# Mutating an antibody Fv against an Acinetobacter transcriptional regulator

Target, a transcriptional regulator from Acinetobacter (possibly a single domain of it): MQNLKEINRAELAKRRKDIFESLKPEDQIKLRKFQATIRVQFCNQQAAAEAFDCSQGSISRYLSGEVPVPYNVARRLEELTNGAIKVDQILRD

Starting Fv: VH: QVQLVQSGAEVKKPGASVKVSCKGSGYTDGFDIEHWVRQAPGQRLEWIGEIDSAIDDIKYNQKFKGRVTLTVDISASTAYMELSSLRSEDTAVYYCARPPPGENSGQALGIWGQGTLVTVSS VL: DVVMTQSPLSLPVTPGEPASISCRSSQSLLYLGQKNLLNWYLQKPGQSPQLLIYGASNRASGVPDRFSGSGSGTDFTLKISRVEAEDVGVYYCMQNRHDPYTFGQGTKVEIK

Modelled complex:
Amino acid sequence: MQNLKEINRAELAKRRKDIFESLKPEDQIKLRKFQATIRVQFCNQQAAAEAFDCSQGSISRYLSGEVPVPYNVARRLEELTNGAIKVDQILRD
Amino acid sequence: QVQLVQSGAEVKKPGASVKVSCKGSGYTDGFDIEHWVRQAPGQRLEWIGEIDSAIDDIKYNQKFKGRVTLTVDISASTAYMELSSLRSEDTAVYYCARPPPGENSGQALGIWGQGTLVTVSS
Amino acid sequence: DVVMTQSPLSLPVTPGEPASISCRSSQSLLYLGQKNLLNWYLQKPGQSPQLLIYGASNRASGVPDRFSGSGSGTDFTLKISRVEAEDVGVYYCMQNRHDPYTFGQGTKVEIK
């Protein structure tokens, strides 16, 4: 958590934009679906981290697209949404 | 019990800036997503933007892009909204708000500050 | 921007009677075929807004069960089964499905 405050906000925003723009169009769609779903399901990233049994830093990297959403997180999201989100709509190839 | 306490009323001239603070207390696990909303006299509520302090992610309503800056001082548990180049139509009550903890309501605004009246007049 | 339209804008009520407020959105608020991202707030005189309903139909913690929400897609309703004197104020619907988040005009509920 404190390490994120050491990063310049302008540099972080630029890095995220660069990551997003580097993705294939189909992966951009998957990432946006993940981002939107997390905002709908959880009040904050800590709540998401608890639900996925991972660190808040991991959730942050999945949301930025820096790290692909892993299978266990995509499957957990499918379960939490009662199948409204499918694993293949989230996992990047 | 999460609470949001805002700074006091401000009177400003056109062209000035204002910085409203929103201090949170009762957090159980660190700083959360904070939203800012305003209400001009007799008008509907208007969403200004949000800041996710855990990842330093900020979204602005395009209407305010270029004039509003959202920041957080995590050590002080305080969010700030700064609005520059003030006009008379910026006269409003400014609120900070956040989702209620533990209710998985997404970004519904469950906890609100008391509001800060900003008056812009010559 | 998604336009939120409330009806009626003024609602005089008699205590003990039911009340109903409509909210329509210019675009569907349904997310993933399941969640309607529509929230209801009450702003009592001189107070900050307070959350009543989230996700179209879920009561927020501490909200009396005389308040209920329904609807899907673009048409939503807030109902108060038996209005009490403390329920006066302005009711707003809000959508958080589309950027930017937007509010309705408000419905002023007052005792007649």

Antibody residues carry the prefix H: for the heavy chain or L: for the light chain, and target residues carry none. Numbering runs sequentially along each chain shown and follows no antibody scheme. All structures and effects on binding here are computed predictions, not measurements.

The site centres on target residues Ala36 to Gln46, where a helix gives way to a short loop, Phe42 to Asn44, before helical structure resumes. In the starting model, CDR-L1 gathers around Thr37 and Val40 and reaches Thr81, Ala84 and Ile85. CDR-H3 meets Arg39 and Cys43, CDR-H2 meets Arg9 and Arg16, and CDR-H1 touches Gln46. Arg39 also forms a salt bridge with H:Glu50 and a hydrogen bond with L:Tyr101, with the like charge of H:Lys59 nearby.

Each mutant is made from the running best and compared with it, beginning with the starting Fv.

## 1. L:Q34Y

L:Gln34, in CDR-L1, hydrogen-bonds to the backbone of Thr81. With tyrosine in its place, predicted binding is greatly improved, and this mutant becomes the running best.

L:Tyr34 hydrogen-bonds to Gln41 and rests against Thr81 and Ala84, while its neighbour L:Lys35 gains a hydrogen bond to the Val40 backbone. The likely advantage is that tyrosine offers both a broad ring for packing and a hydroxyl for a polar partner.

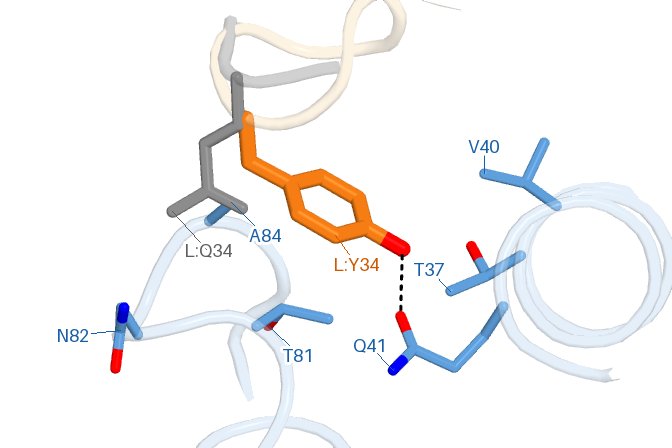
L:Q34Y, with the old side chain in gray, the new one in orange and target residues, including Gln41, Thr81 and Ala84, in blue. Each close-up shows one of several predicted models, with close polar atoms joined by dashes; the description keeps to bonds found in a majority of the models.

## 2. L:Y34S

Serine replaces the new tyrosine, which contacts Gln41, Thr81 and Ala84. The mutant is predicted to bind far more weakly, so tyrosine stays.

The complex cannot be modelled with confidence, leaving no new contacts to read. Serine keeps a hydroxyl, but presumably lacks the reach and surface of the ring.

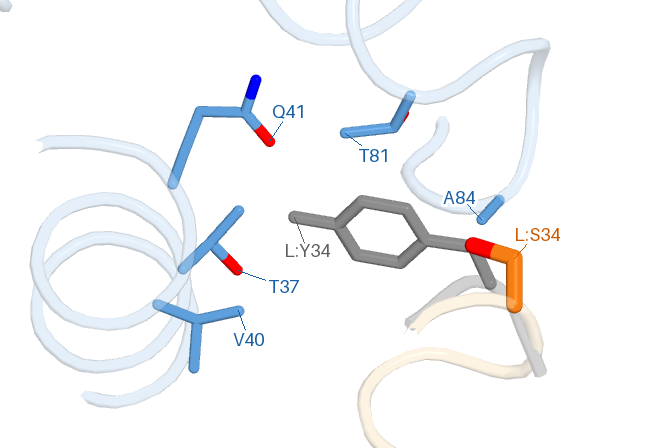
L:Y34S laid onto the running best's pose, near Gln41, Thr81 and Ala84.

## 3. H:P99R

H:Pro99 in CDR-H3 lies against Cys43 and here becomes arginine. Predicted binding is sharply reduced, and the mutation is dropped.

No reliable binding arrangement emerges. A long, charged side chain may fit poorly where compact proline meets the target loop, and CDR-H3 may also miss proline's restraint on its backbone.

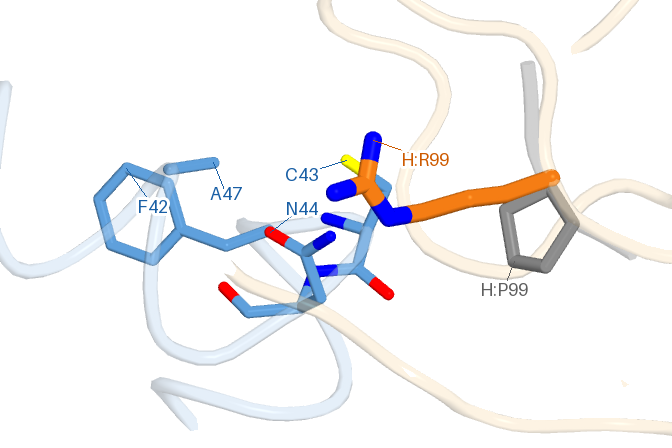
H:P99R laid onto the running best's pose, near Phe42, Cys43 and Asn44.

## 4. L:Y34N

Asparagine takes the place of L:Tyr34, which bonds to Gln41 and covers Thr81 and Ala84. Much weaker binding is predicted, and the running best stands.

The antibody's placement is uncertain. Asparagine, like serine, can form hydrogen bonds but is short, so the series suggests that polarity alone cannot replace tyrosine's length and packing surface.

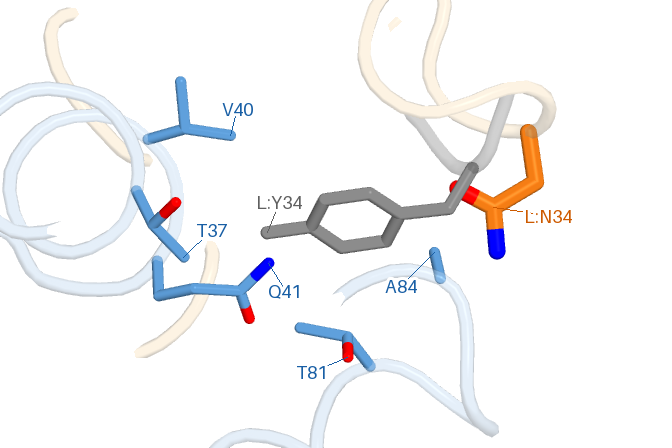
L:Y34N with target residues including Gln41, Thr81 and Ala84.

## 5. L:Y31N

L:Tyr31 in CDR-L1 lies along Ala36, Thr37 and Val40, hydrogen-bonding to both the side chain and backbone of Thr37. Changing it to asparagine greatly reduces predicted binding, so tyrosine is kept.

The antibody shifts, and L:Asn31 instead touches Ala47 and bonds to its backbone. Hydrogen bonds from H:Asp32 to Asn44 and from H:Gln107 to the Phe42 backbone disappear. The tyrosine probably helps hold the whole Fv in register on the helix.

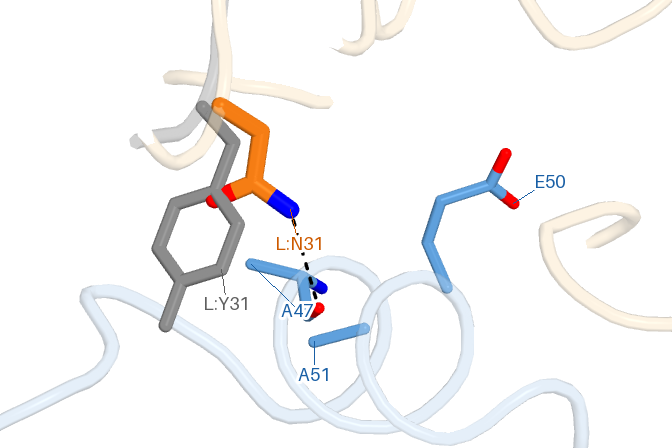
L:Y31N with the earlier binder laid onto the mutant's pose, near target residues Ala47, Glu50 and Ala51.

## 6. H:R98K

H:Arg98 in CDR-H3 only grazes Asn44, and lysine preserves its positive charge. Predicted binding is essentially unchanged, and the mutation is not carried forward.

H:Lys98 makes no consistent target contact. H:Phe31 now meets Asn44 and Gln45, while H:Asp32 loses its hydrogen bond to Asn44. These changes may offset each other, or may simply matter little.

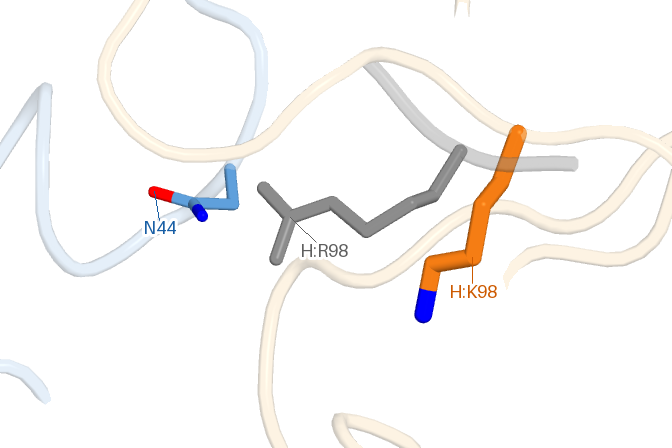
H:R98K beside target residue Asn44.

## 7. H:A54T

Threonine replaces H:Ala54, a CDR-H2 residue in marginal contact with Gln45 and Gln56. The mutant is predicted to bind about as tightly as the running best, which keeps alanine.

H:Thr54 does form a hydrogen bond to Gln45. Such a bond may bring little net gain, since both partners could otherwise bond to water.

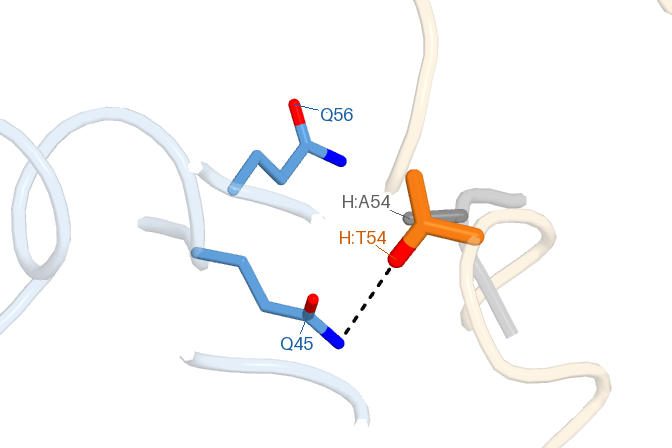
H:A54T beside Gln45 and Gln56.

## 8. L:L32T

L:Leu32 in CDR-L1 rests against target Lys33 in the running best. With threonine here, predicted binding is much reduced, and leucine remains.

The prediction settles on no trustworthy pose. Leucine can pack against the hydrocarbon part of a lysine side chain, and the shorter, more polar threonine probably covers that surface poorly.

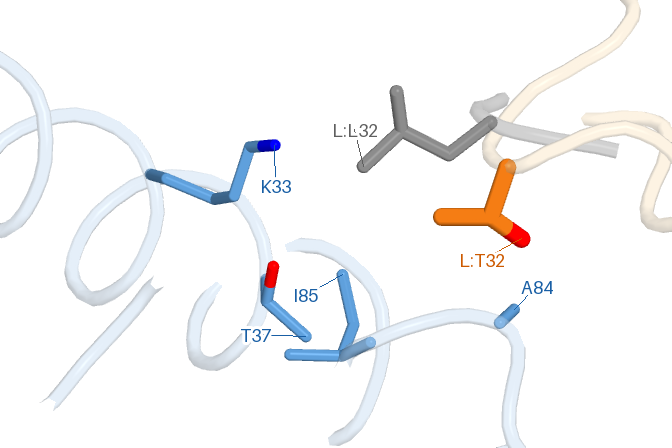
L:L32T laid onto the running best's pose, near Lys33, Thr37, Ala84 and Ile85.

## 9. L:Y101K

L:Tyr101 in CDR-L3, which hydrogen-bonds to Arg39, becomes lysine. Predicted binding stays about the same, and the running best is retained.

L:Lys101 finds no stable partner. Elsewhere, H:Ala54 gains a backbone hydrogen bond to Arg16 and contact with Gln45, H:Ile55 meets Leu63, and the bond from H:Asp32 to Asn44 is lost. Either the tyrosine's bond contributes little or the new CDR-H2 contacts may compensate.

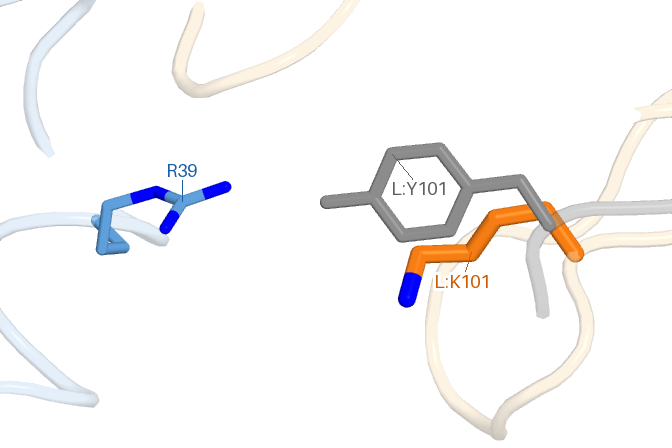
L:Y101K beside target residue Arg39.

## 10. H:G106L

H:Gly106 in CDR-H3 skims the stretch from Arg39 to Cys43. The leucine mutant is predicted to bind far more weakly and is set aside.

There is no dependable model of its contacts. A glycine lying close to so much of the target may occupy a spot with no room for a bulky side chain.

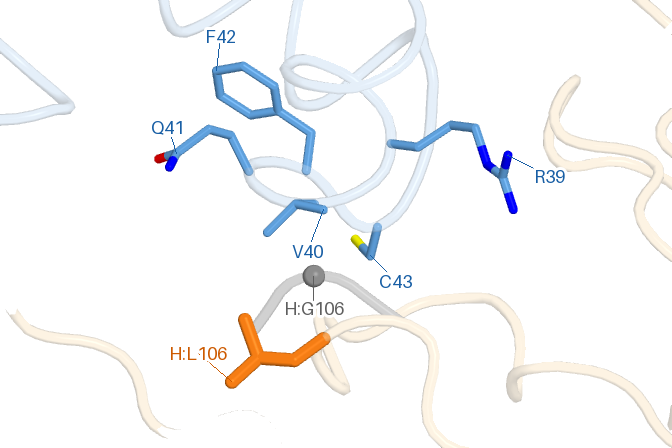
H:G106L with target residues Arg39 through Cys43.

## 11. H:D29F

H:Asp29 in CDR-H1 touches Gln46, and phenylalanine exchanges its charge for a nonpolar ring. Predicted binding is effectively unchanged, so aspartate stays.

H:Phe29 has no persistent contact with the target, which suggests that the original contact with Gln46 is peripheral.

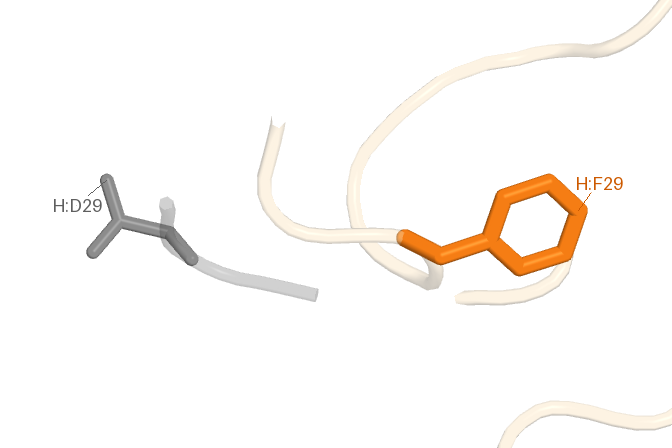
H:D29F with the earlier binder laid onto the mutant's pose and no target residue close enough to draw.

## 12. H:G106Y

Tyrosine now replaces H:Gly106, with its light contacts from Arg39 to Cys43. This greatly reduces predicted binding, and glycine is kept.

As with leucine, the antibody cannot be placed confidently. Aliphatic and aromatic replacements fare alike, consistent with crowding or with a loop shape that needs glycine's backbone freedom.

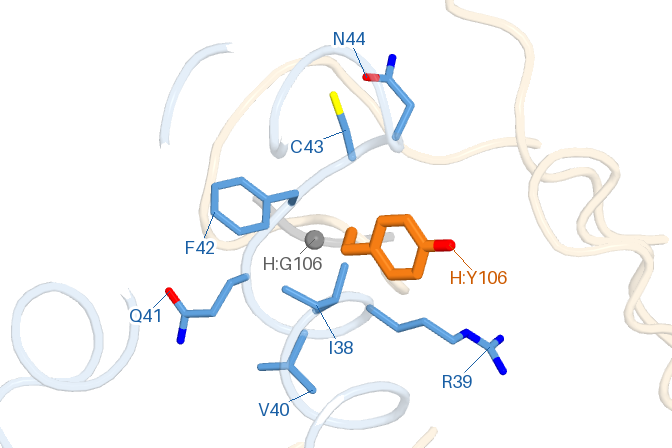
H:G106Y with target residues Ile38 through Asn44.

## 13. H:D29Y

H:Asp29, the neighbour of Gln46, is changed to tyrosine. Binding is predicted to be much the same, and the mutation is not adopted.

H:Tyr29 does not steadily engage the target, again suggesting a peripheral position. H:Gln107 also loses its hydrogen bond to the Phe42 backbone, at no evident cost.

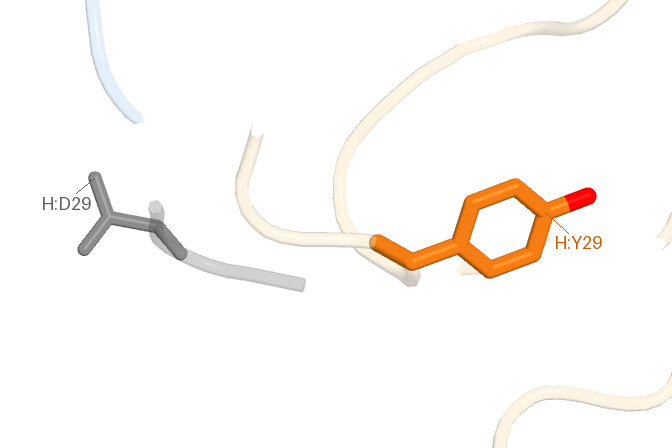
H:D29Y with the earlier binder laid onto the mutant's pose and no target residue within drawing range.

## 14. H:D32M

Methionine replaces H:Asp32, the CDR-H1 residue that hydrogen-bonds to Asn44. The mutant is predicted to bind more weakly, and aspartate remains.

H:Met32 makes no lasting contact, although H:Ile33 now lies against Asn44. The missing hydrogen bond is an incomplete explanation, because H:R98K and L:Y101K lose it without penalty. A short polar side chain may simply suit this polar patch better.

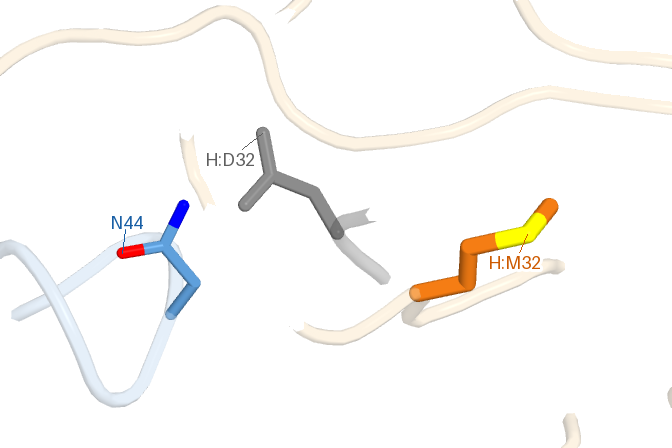
H:D32M beside target residue Asn44.

## 15. H:P99V

H:Pro99, in contact with Cys43, becomes valine, another small nonpolar residue. Predicted binding is strongly reduced, so proline stays.

H:Val99 still meets Cys43, but the antibody moves. H:Gln107 loses its bonds to the Phe42 and Cys43 backbone and H:Asp32 its bond to Asn44, while H:Asp56 gains contact with Ala13 and H:Ile74 with Arg9. Taken with H:P99R, this suggests that proline's effect on loop shape matters beyond its packing.

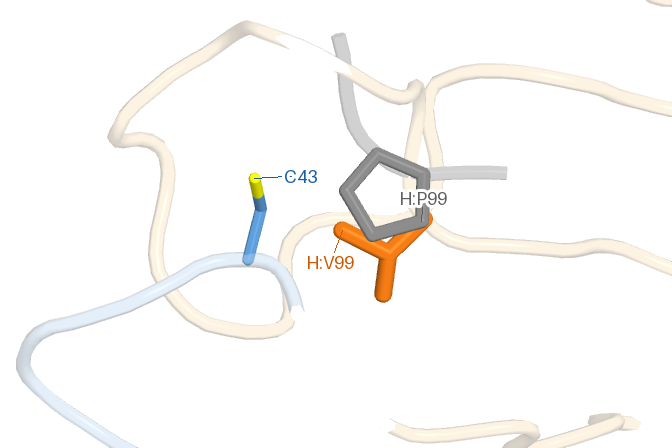
H:P99V beside target residue Cys43.

## 16. H:P100A

The adjacent CDR-H3 proline, H:Pro100, only brushes Cys43. With alanine here, the mutant is predicted to bind more tightly and becomes the running best.

H:Ala100 touches Cys43 just as lightly. H:Asp32 gives up its hydrogen bond to Asn44, but rests against that residue and bonds to the Gln45 backbone. The contacts do not clearly explain the gain; alanine perhaps lets the loop settle with less strain.

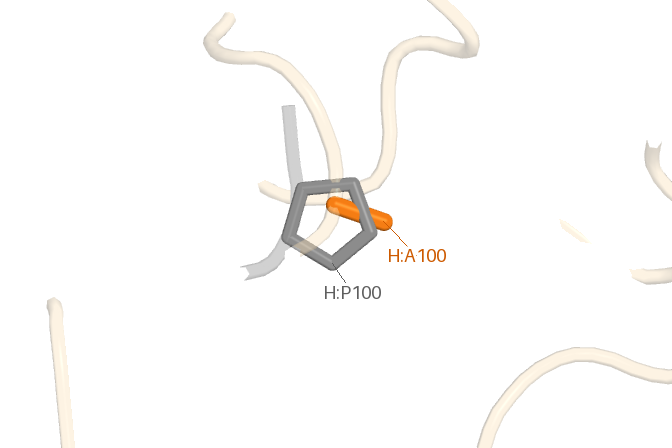
H:P100A, with no target residue near enough to be drawn.

## 17. H:Q107L

H:Gln107 in CDR-H3 lies against Arg39 and hydrogen-bonds to the backbone of Phe42 and Cys43. Replacing it with leucine, which is similar in size, greatly reduces predicted binding, and glutamine is retained.

H:Leu107 keeps the Arg39 contact, but its side chain cannot form hydrogen bonds. The pose changes, and H:Ile55 loses its backbone hydrogen bond to Arg16. The glutamine amide probably fastens CDR-H3 to the target loop.

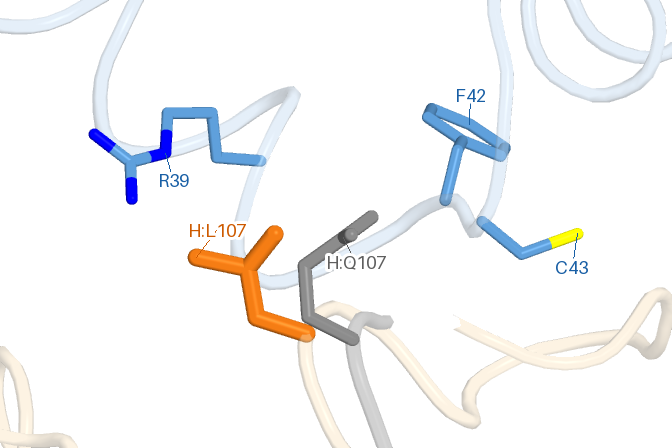
H:Q107L beside Arg39, Phe42 and Cys43.

## The final design and what the target wants

The overall best design is L:Q34Y/H:P100A: VH: QVQLVQSGAEVKKPGASVKVSCKGSGYTDGFDIEHWVRQAPGQRLEWIGEIDSAIDDIKYNQKFKGRVTLTVDISASTAYMELSSLRSEDTAVYYCARPAPGENSGQALGIWGQGTLVTVSS VL: DVVMTQSPLSLPVTPGEPASISCRSSQSLLYLGYKNLLNWYLQKPGQSPQLLIYGASNRASGVPDRFSGSGSGTDFTLKISRVEAEDVGVYYCMQNRHDPYTFGQGTKVEIK

It is predicted to bind far more tightly than the starting Fv, with moderate confidence in the modelled interface.

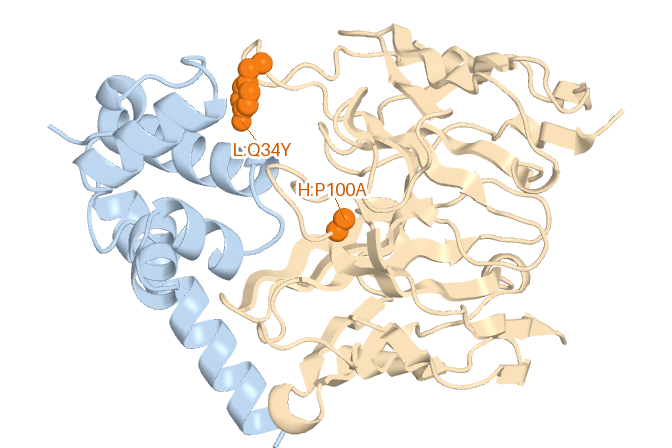
The whole final complex, with the target in pale blue, the binder in pale orange and the side chains changed by L:Q34Y/H:P100A as orange spheres.

In CDR-L1, the predictions favor large side chains that pack against the target. L:Tyr31 at Thr37 and Val40, and L:Tyr34 between Gln41, Thr81 and Ala84, each combine a ring with hydrogen bonding, while L:Leu32 offers nonpolar surface to Lys33 and Ile85. Short polar replacements are disfavored at all three positions.

In CDR-H3, facing Arg39 to Cys43, they favor proline at H:99, glycine at H:106 and a hydrogen-bonding glutamine at H:107, with alanine preferred over proline at H:100. Nearby, aspartate at H:32 suits Asn44 and Gln45 better than methionine does. The H:Glu50 salt bridge to Arg39 and the H:Ile55 contact with Arg16 are present in both starting and final models, but neither residue is tested by mutation.

The substitutions tried at H:29, H:54, H:98 and L:101 leave predicted binding about unchanged. The changes the predictions most discourage are shrinking the CDR-L1 packing residues, replacing H:Pro99, adding bulk at H:106 and removing the amide at H:107.